Nanobody mutations at the surface of a Mycobacteriales metallophosphoesterase

The target was a metallophosphoesterase from Mycobacteriales, or possibly one domain of it, with the sequence: MERALRLLVLADNTDGWPTDAHGRWRLAQLVTETAPDAIISLGDYQAVHARAMAAAGAPAVLGVYGNHCTADYMPAAGIVDLVGDRSSPAKVGQLQLPDGSALRVLAVQGCVRYKPDLDDVLFTQNEYAAALRALPGADLVITHCPPAGINDAPDPAHVGIVALREWVDLHRPRWLLHGHTYENPARHLYGQTEVLYVSGCAVVDLELSGA

The site considered here included a helix bearing L30, E33 and T34, and a strand running from C201 to E207. The binder was a nanobody of 126 residues with binding loops CDR1, CDR2 and CDR3. Residues are numbered sequentially along each chain, without an antibody numbering scheme.

The starting sequence was: EVQLVESGGGLVQPGGSLRLSCAASGRISRFLAMAWYRQAPGKGRELVAGITGSGSTDYADSVKGRFTISRDNAKNTLYLQMNSLRPEDTAVYYCAAVRSIQGYTGVIEEEDYNYWGQGTLVTVSS

The two are predicted to dock like this:
């Protein structure tokens, strides 16, 4: 029997927010058309986008903050903040599925600190390492910033997270969902981990059989 | 991996009918869309008919009123009923499906289909 999870994933508000030919926002129509189990925000949105996600009609709306997310807009809109603490880089939790089972999720927010701004969601490599070393394994990684060496870039704002790479090597999650960087394949395999890159809006289908 | 296998092609006289089938190895209710494409000798591949997960259908102008796309979720099978066949319908017919789309705008293009069958030949000959 096939079990699967359909996610409507949103990352970065600059070039890919769902709009029609006249520039009108159409996220609710896309939710109706695709019937996702959840909307996942990968961050770098504003309160107006969060309200649209919450109003779109999906059974669940959850996310992580990106590095430019200077306000606590997800709880205000009714979106589940998967990390739940802007001062913490990461958390392992569970995603409840429609059938009553649960999927273990590592949620990771922000990106590696490249500037001194205190309002941005930025952590040093050592802060990521301290948080991630204490965390158990999970099946799905939801992260704004990719691991080091996996769709990262050399410029300071897009350097990947070293400890997340180490966590992936150790725990071998089935999926890793990320945004933030540019010009990556939508999907590729890193060992046993299926890496899923999103820019703008994507419909992602996770086959849970054999999990 | 999802596999698609077409059947039902063959030789038929003009004015005749054929029904193509496409058996899927996975649940077809999980596809965002499925479609039939065809390619005549020396020509590019073209959409014949498409059907979305919600059941909305679309047809090429050249086949409207003659061809019907349908699916049976319980049998995991896509169908194309082809009536009033013409010599210009001669082509290899391909079943296609899509589960995931990056950059989704609500329009599904040929490039979005990532599962394809091997094709089945339909020859309409007088």
């Amino acid at each position: 029997m096939e079990r699967a999870l359909r996610l409507l994933v949103l990352a970065d508000n600059t070039d890919g927010w769902p709009t029609d030919a006249h520039g009108r926002w159409r996220l609710a129509q896309l939710v109706t058309e695709t019937a996702p189990d959840a909307i996942i925000s990968l961050g770098d949105y504003q309160a107006v986008h969060a309200r649209a996600m919450a109003a779109a009609g999906a059974p669940a709306v959850l996310g992580v903050y990106g590095n430019h997310c200077t306000a606590d807009y997800m709880p205000a809109a009714g979106i589940v903040d998967l990390v739940g603490d802007r001062s913490s880089p990461a958390k392992v939790g569970q995603l409840q599925l429609p059938d009553g089972s649960a999927l273990r999720v590592l949620a990771v927010q922000g990106c590696v600190r490249y500037k001194p701004d205190l309002d941005d969601v930025l952590f040093t490599q050592n802060e990521y390492a301290a948080a991630l070393r204490a965390l158990p394994g999970a099946d799905l990684v939801i992260t704004h910033c990719p691991p080091a060496g996996i769709n990262d870039a050399p410029d300071p704002a897009h350097v990947g997270i070293v400890a997340l790479r180490e966590w992936v090597d150790l725990h071998r999650p089935r999926w890793l969902l990320h945004g933030h960087t540019y010009e990556n394949p939508a999907r590729h395999l890193y060992g046993q981990t299926e890496v899923l890159y999103v820019s703008g809006c994507a419909v992602v289908d996770l086959e849970l059989s054999g999990a | 991996e999802v596999q698609l296998v077409e059947s039902g092609g063959g030789l038929v006289q003009p004015g005749g009918s054929l029904r193509l089938s496409c058996a899927a190895s996975g649940r077809i209710s999980r596809f965002l869309a499925m479609a039939w494409y065809r390619q005549a000798p020396g020509k590019g591949r073209e959409l014949v008919a498409g059907i979305t997960g919600s059941g909305s259908t679309d047809y090429a102008d050249s086949v409207k009123g003659r061809f019907t796309i349908s699916r049976d979720n319980a049998k995991n099978t896509l169908y194309l009923q082809m009536n009033s066949l013409r010599p210009e319908d001669t082509a290899v017919y391909y079943c296609a499906a899509v589960r995931s789309i990056q950059g989704y705008t609500g329009v599904i293009e040929e490039e979005d289909y990532n599962y394809w069958g091997q094709g089945t030949l339909v020859t309409v000959s007088s």

All structures were modelled, and all effects on binding were computed from them rather than measured. Each candidate was made from, and compared with, the baseline, meaning the best design up to that point.

Candidate 1. R27→H in CDR1 and R99→H in CDR3 replaced two binder arginines whose contacts were unknown, since the starting design could not be placed reliably on the target. Introduced together, they compromised the predicted affinity. The candidate's placement was also uncertain, and neither mutation could be blamed individually.

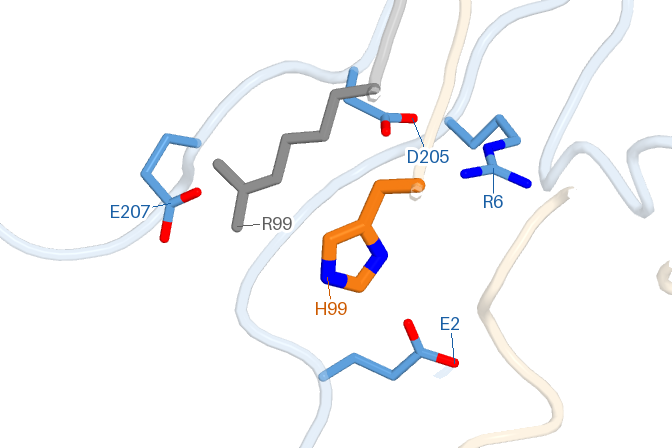
R99→H with target E2, R6, D205 and E207, showing the old side chain in gray, the new one in orange and target residues in blue. Here and below, any dashes link polar atoms that lie close in one sampled model; only those that persist from model to model count as bonds in the text.

Candidate 2. F31→Y added a hydroxyl to a CDR1 ring with no established partner. The mutation was expected to weaken the complex. No dependable structure emerged to explain why.

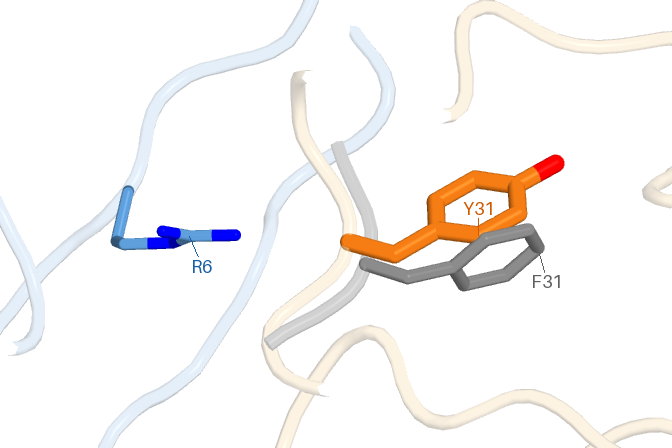
F31→Y with target R6.

Candidate 3. R99→E reversed a charge in CDR3, again with the original contacts unknown. Against the baseline, the predicted binding outcome was a loss. Both candidates lacking R99 had now fared worse, but neither offered a trustworthy interface to interpret.

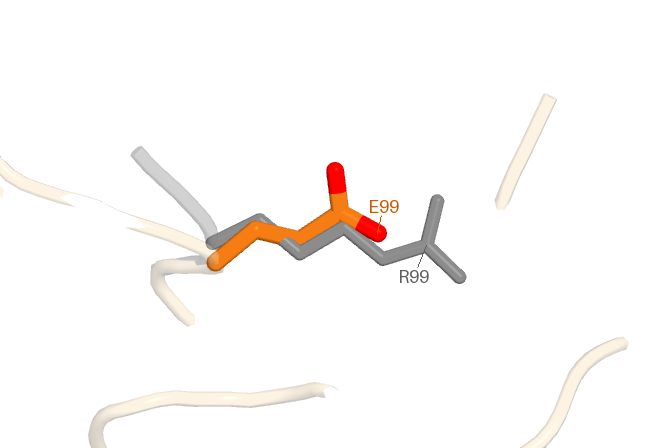
R99→E, with the old binder laid onto the new pose and no target residue near enough to draw.

Candidate 4. Y104→E exchanged a CDR3 aromatic ring, its partners undetermined, for an acidic side chain. The computed affinity fell. The binding mode stayed unresolved, leaving the cause open.

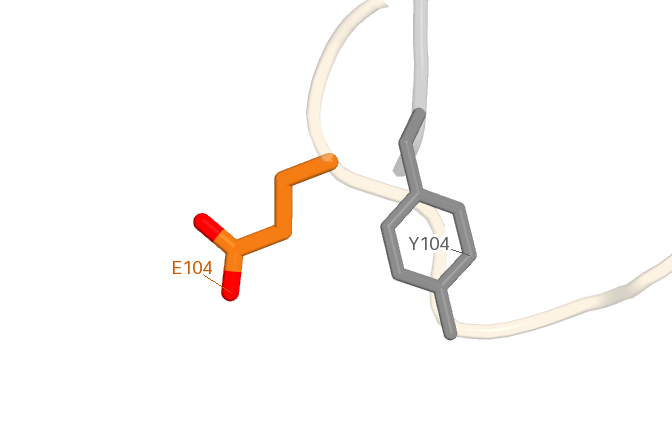
Y104→E, with the old binder superimposed on the new pose and no target residue within drawing range.

Candidate 5. Q102→M and Y104→K put a flexible nonpolar side chain and a positive charge at CDR3 positions with no assigned contacts. The pair was expected to loosen the complex. Their effects could not be separated, and the modelled position remained doubtful.

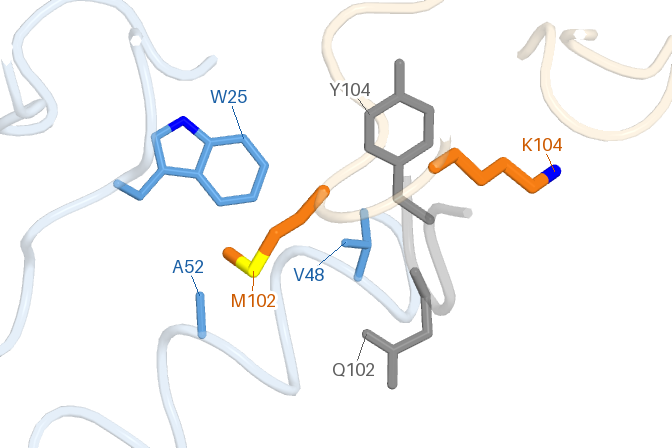
Q102→M and Y104→K with target W25, V48 and A52, the old binder laid onto the new pose.

Candidate 6. R30→A cut a long, positive CDR1 side chain, whose partners were unknown, down to a methyl group. The computed result was a loss of binding. The charge may have been useful, although no reliable contacts were available to show it.

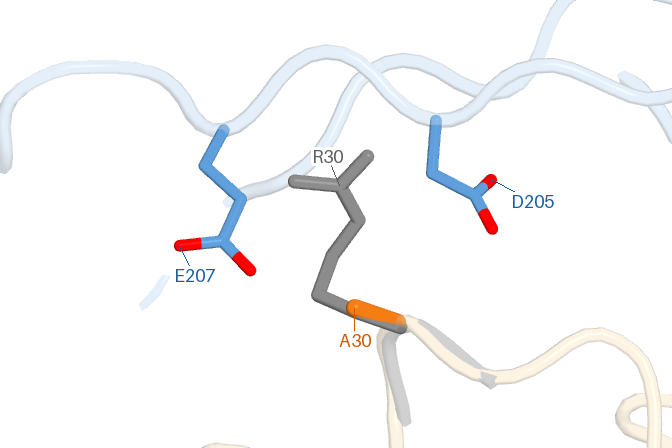
R30→A with target D205 and E207, the old binder laid onto the new pose.

Candidate 7. I101→L moved the branch point of a CDR3 side chain whose surroundings were undefined. It gave a lower predicted affinity, with no credible interface to account for it. The starting design remained the baseline.

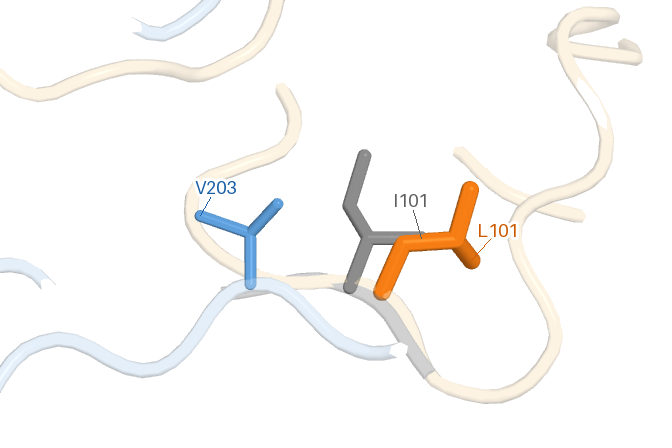
I101→L with target V203.

Candidate 8. T52→I replaced a CDR2 threonine, also without known contacts, with a larger nonpolar residue. It was expected to strengthen the complex and was carried forward. The binder could now be placed with confidence, with I52 resting against target E33. Packing along the glutamate's carbon chain may have helped settle CDR2 on the helix.

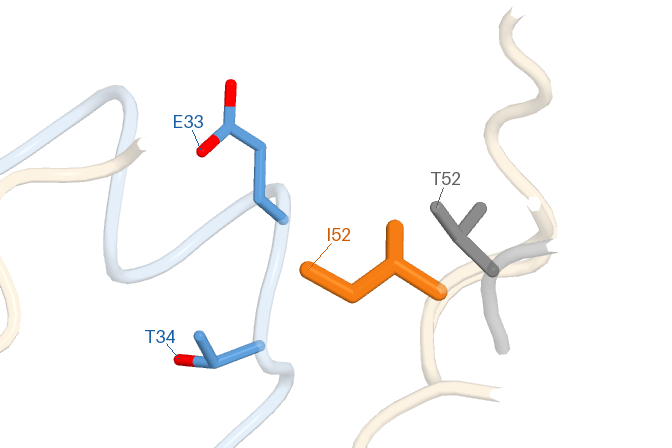
T52→I with target E33 and T34.

Candidate 9. G53→I added a branched side chain where the CDR2 glycine had only grazed target E33. The predicted outcome was a gain in binding, and the mutation was kept. I53 lay against target T34, probably filling space that glycine had left empty. Binder R99 also gained a salt bridge to target E207, while binder R30 lost its packing and salt bridge there.

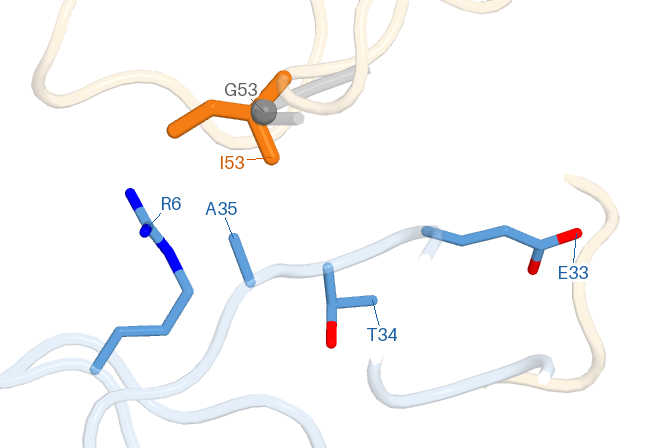
G53→I with target R6, E33, T34 and A35.

Candidate 10. I101→R placed a charge on a CDR3 residue whose backbone was hydrogen-bonded to that of target V203. Predicted affinity was severely compromised, and the binder no longer had a dependable position. Because leucine had also fared worse in the starting design, isoleucine's β-branched shape, which favors an extended backbone, may have mattered beyond its hydrophobicity.

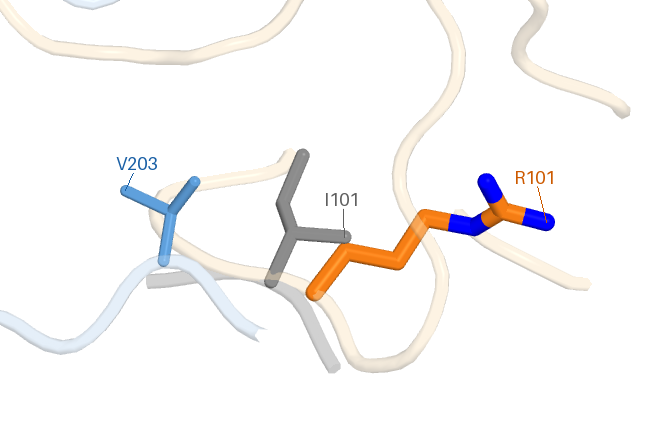
I101→R with target V203.

Candidate 11. Y104→R removed a tyrosine that packed against target L30, T34 and V203 and hydrogen-bonded to E33. The complex was expected to be much weaker, and no new contacts could be assigned. This largely nonpolar patch probably suited a ring better than a charge, consistent with the earlier glutamate and lysine candidates.

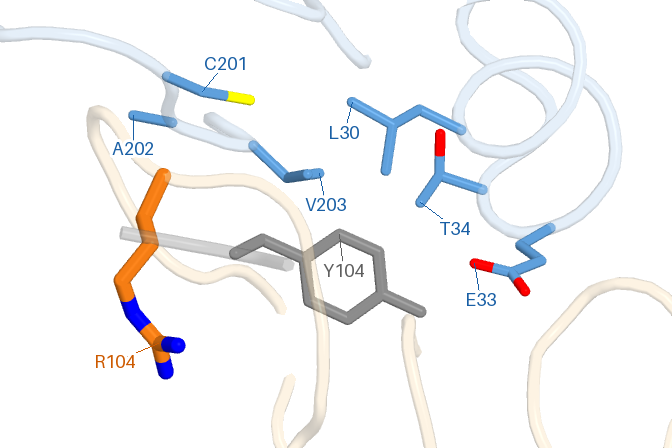
Y104→R laid onto the earlier design's pose, with target L30, E33, T34 and C201 to V203.

Candidate 12. Q102→L replaced a polar CDR3 side chain that touched target A186. The computed binding outcome was a gain, making this the baseline. Leucine kept that contact and reached target R187, L196 and A202. The added nonpolar burial apparently outweighed the loss of a backbone hydrogen bond between binder G103 and target C201.

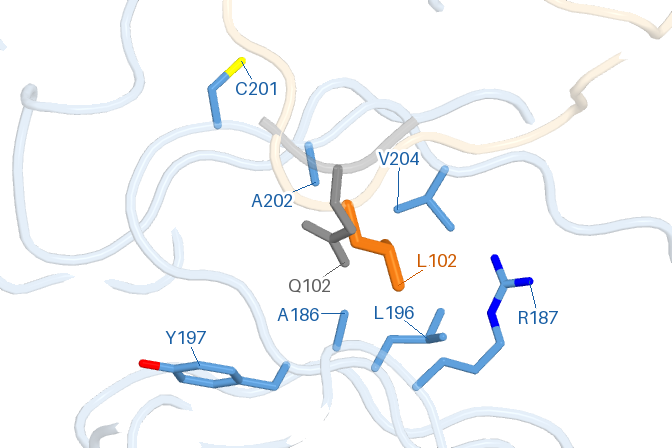
Q102→L with target residues including A186, R187, L196 and A202.

Candidate 13. G106→L enlarged a CDR3 residue that had made only marginal contact with target P18 and R26. The modelled affinity dropped sharply, and the binder's placement became uncertain. Leucine may have lacked room, or the loop may have needed a backbone conformation accessible mainly to glycine.

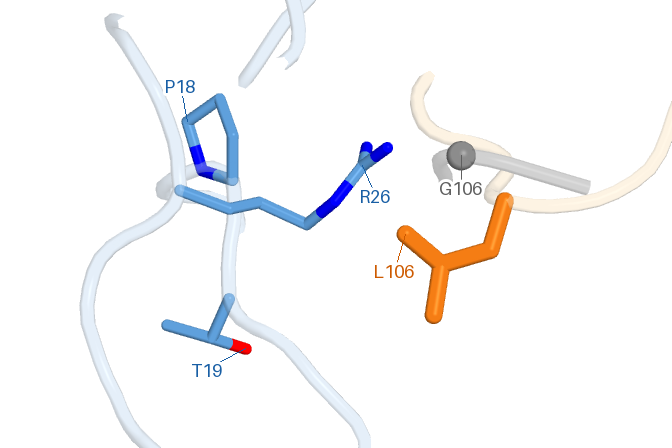
G106→L with target P18, T19 and R26.

Candidate 14. R99→Y removed an arginine that lay against target D205 and formed salt bridges with D205 and E207. The complex was expected to be about as stable, so the baseline kept arginine. Tyrosine preserved only the packing, but other shifts may have compensated. Binder R30 touched target E207 and escaped the like charge of target R6, while binder S54 gained a hydrogen bond to the backbone of target E33.

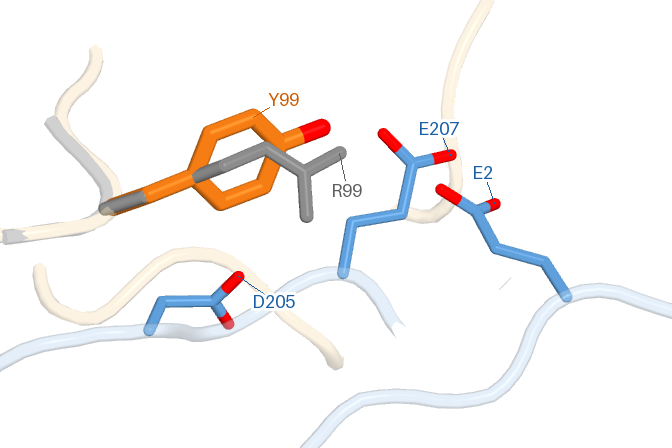
R99→Y with target E2, D205 and E207.

Candidate 15. L102→F put an aromatic ring where leucine had contacted target A186, R187, L196 and A202. Relative to the baseline, this was a predicted gain in binding, and it was retained. Phenylalanine gave up R187 but added V198 and V204, suggesting fuller coverage of the hydrophobic patch. Binder G103 regained its backbone bond to target C201, although binder R99 lost its salt bridge to D205.

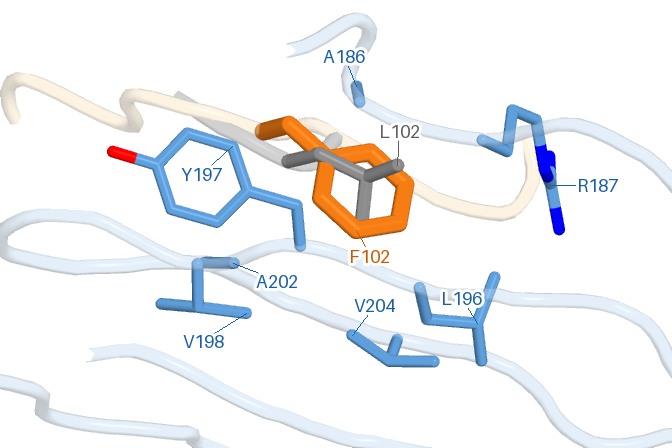
L102→F with target residues including A186, L196, V198, A202 and V204.

Candidate 16. S54→G in CDR2 was combined with T105→N in CDR3. The serine had packed against target E33 and shared a backbone hydrogen bond with it, while the threonine had just brushed target P18 and R26. Predicted affinity improved, and both mutations were kept. G54 retained the backbone bond, and N105 lightly touched target G16. Hydrogen bonds gained between binder S29 and target R6, and between binder Y104 and target E33, suggested an indirect benefit that could not be credited to either mutation alone.

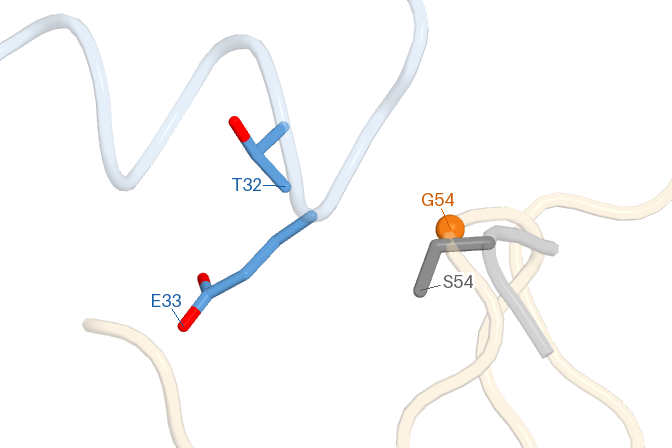
S54→G with target T32 and E33.

Candidate 17. S29→Y and F102→W enlarged a CDR1 serine that had a backbone hydrogen bond to target R6, and the CDR3 ring covering the patch around target L196. Together they were expected to weaken the complex greatly. Y29 lost the R6 bond but contacted target E2, A4 and E207, hydrogen-bonding to the last. W102 traded target V198 for R187 and bonded to the Y197 backbone. Binder R27 and R99 gained salt bridges, whereas binder R30 lost its E2 salt bridge and its packing on E2 and A4, and approached the positive target R6. That disturbance or tryptophan's bulk may have been responsible, but the mutations were not tested separately.

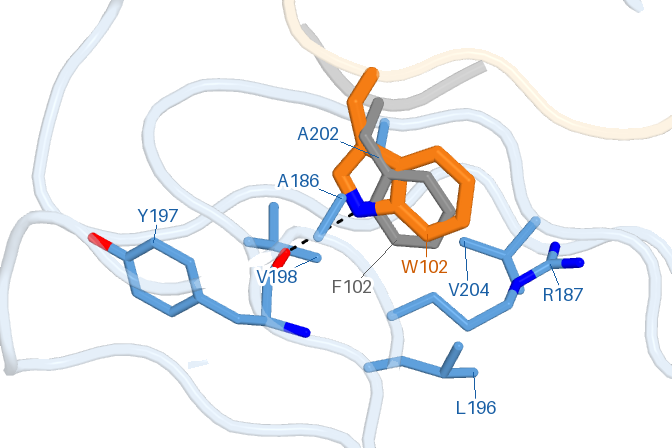
F102→W with target residues including R187, L196, Y197 and V198.

The best design was candidate 16, which carried T52→I, G53→I, S54→G, Q102→F and T105→N. Its predicted binding was far better than that of the start, and its interface was modelled with confidence.

Its sequence was: EVQLVESGGGLVQPGGSLRLSCAASGRISRFLAMAWYRQAPGKGRELVAGIIIGGSTDYADSVKGRFTISRDNAKNTLYLQMNSLRPEDTAVYYCAAVRSIFGYNGVIEEEDYNYWGQGTLVTVSS

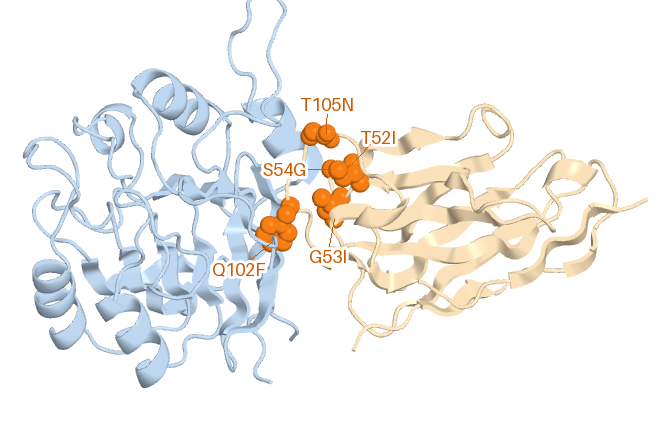
The whole final complex, with the target in pale blue, the binder in pale orange and side chains that differ from the start as orange spheres.

Overall, the predictions favored a CDR3 that paired its backbone with the target strand at C201 and V203, through binder I101, G103 and Y104. They preferred phenylalanine at binder position 102, against target A186, L196, V198, A202 and V204, and tyrosine at 104, between helix and strand. In CDR2, they favored branched nonpolar side chains at 52 and 53 against target E33 and T34.

The favored design also met the target's acidic residues with arginines: binder R30 bridged to E2, D205 and E207, and binder R99 to E207, although tyrosine was tolerated at 99. The predictions argued against charge at 104, arginine or leucine at 101, glutamate at 99, alanine at 30, tyrosine at 31, bulk at 106, and enlarging 29 and 102 together.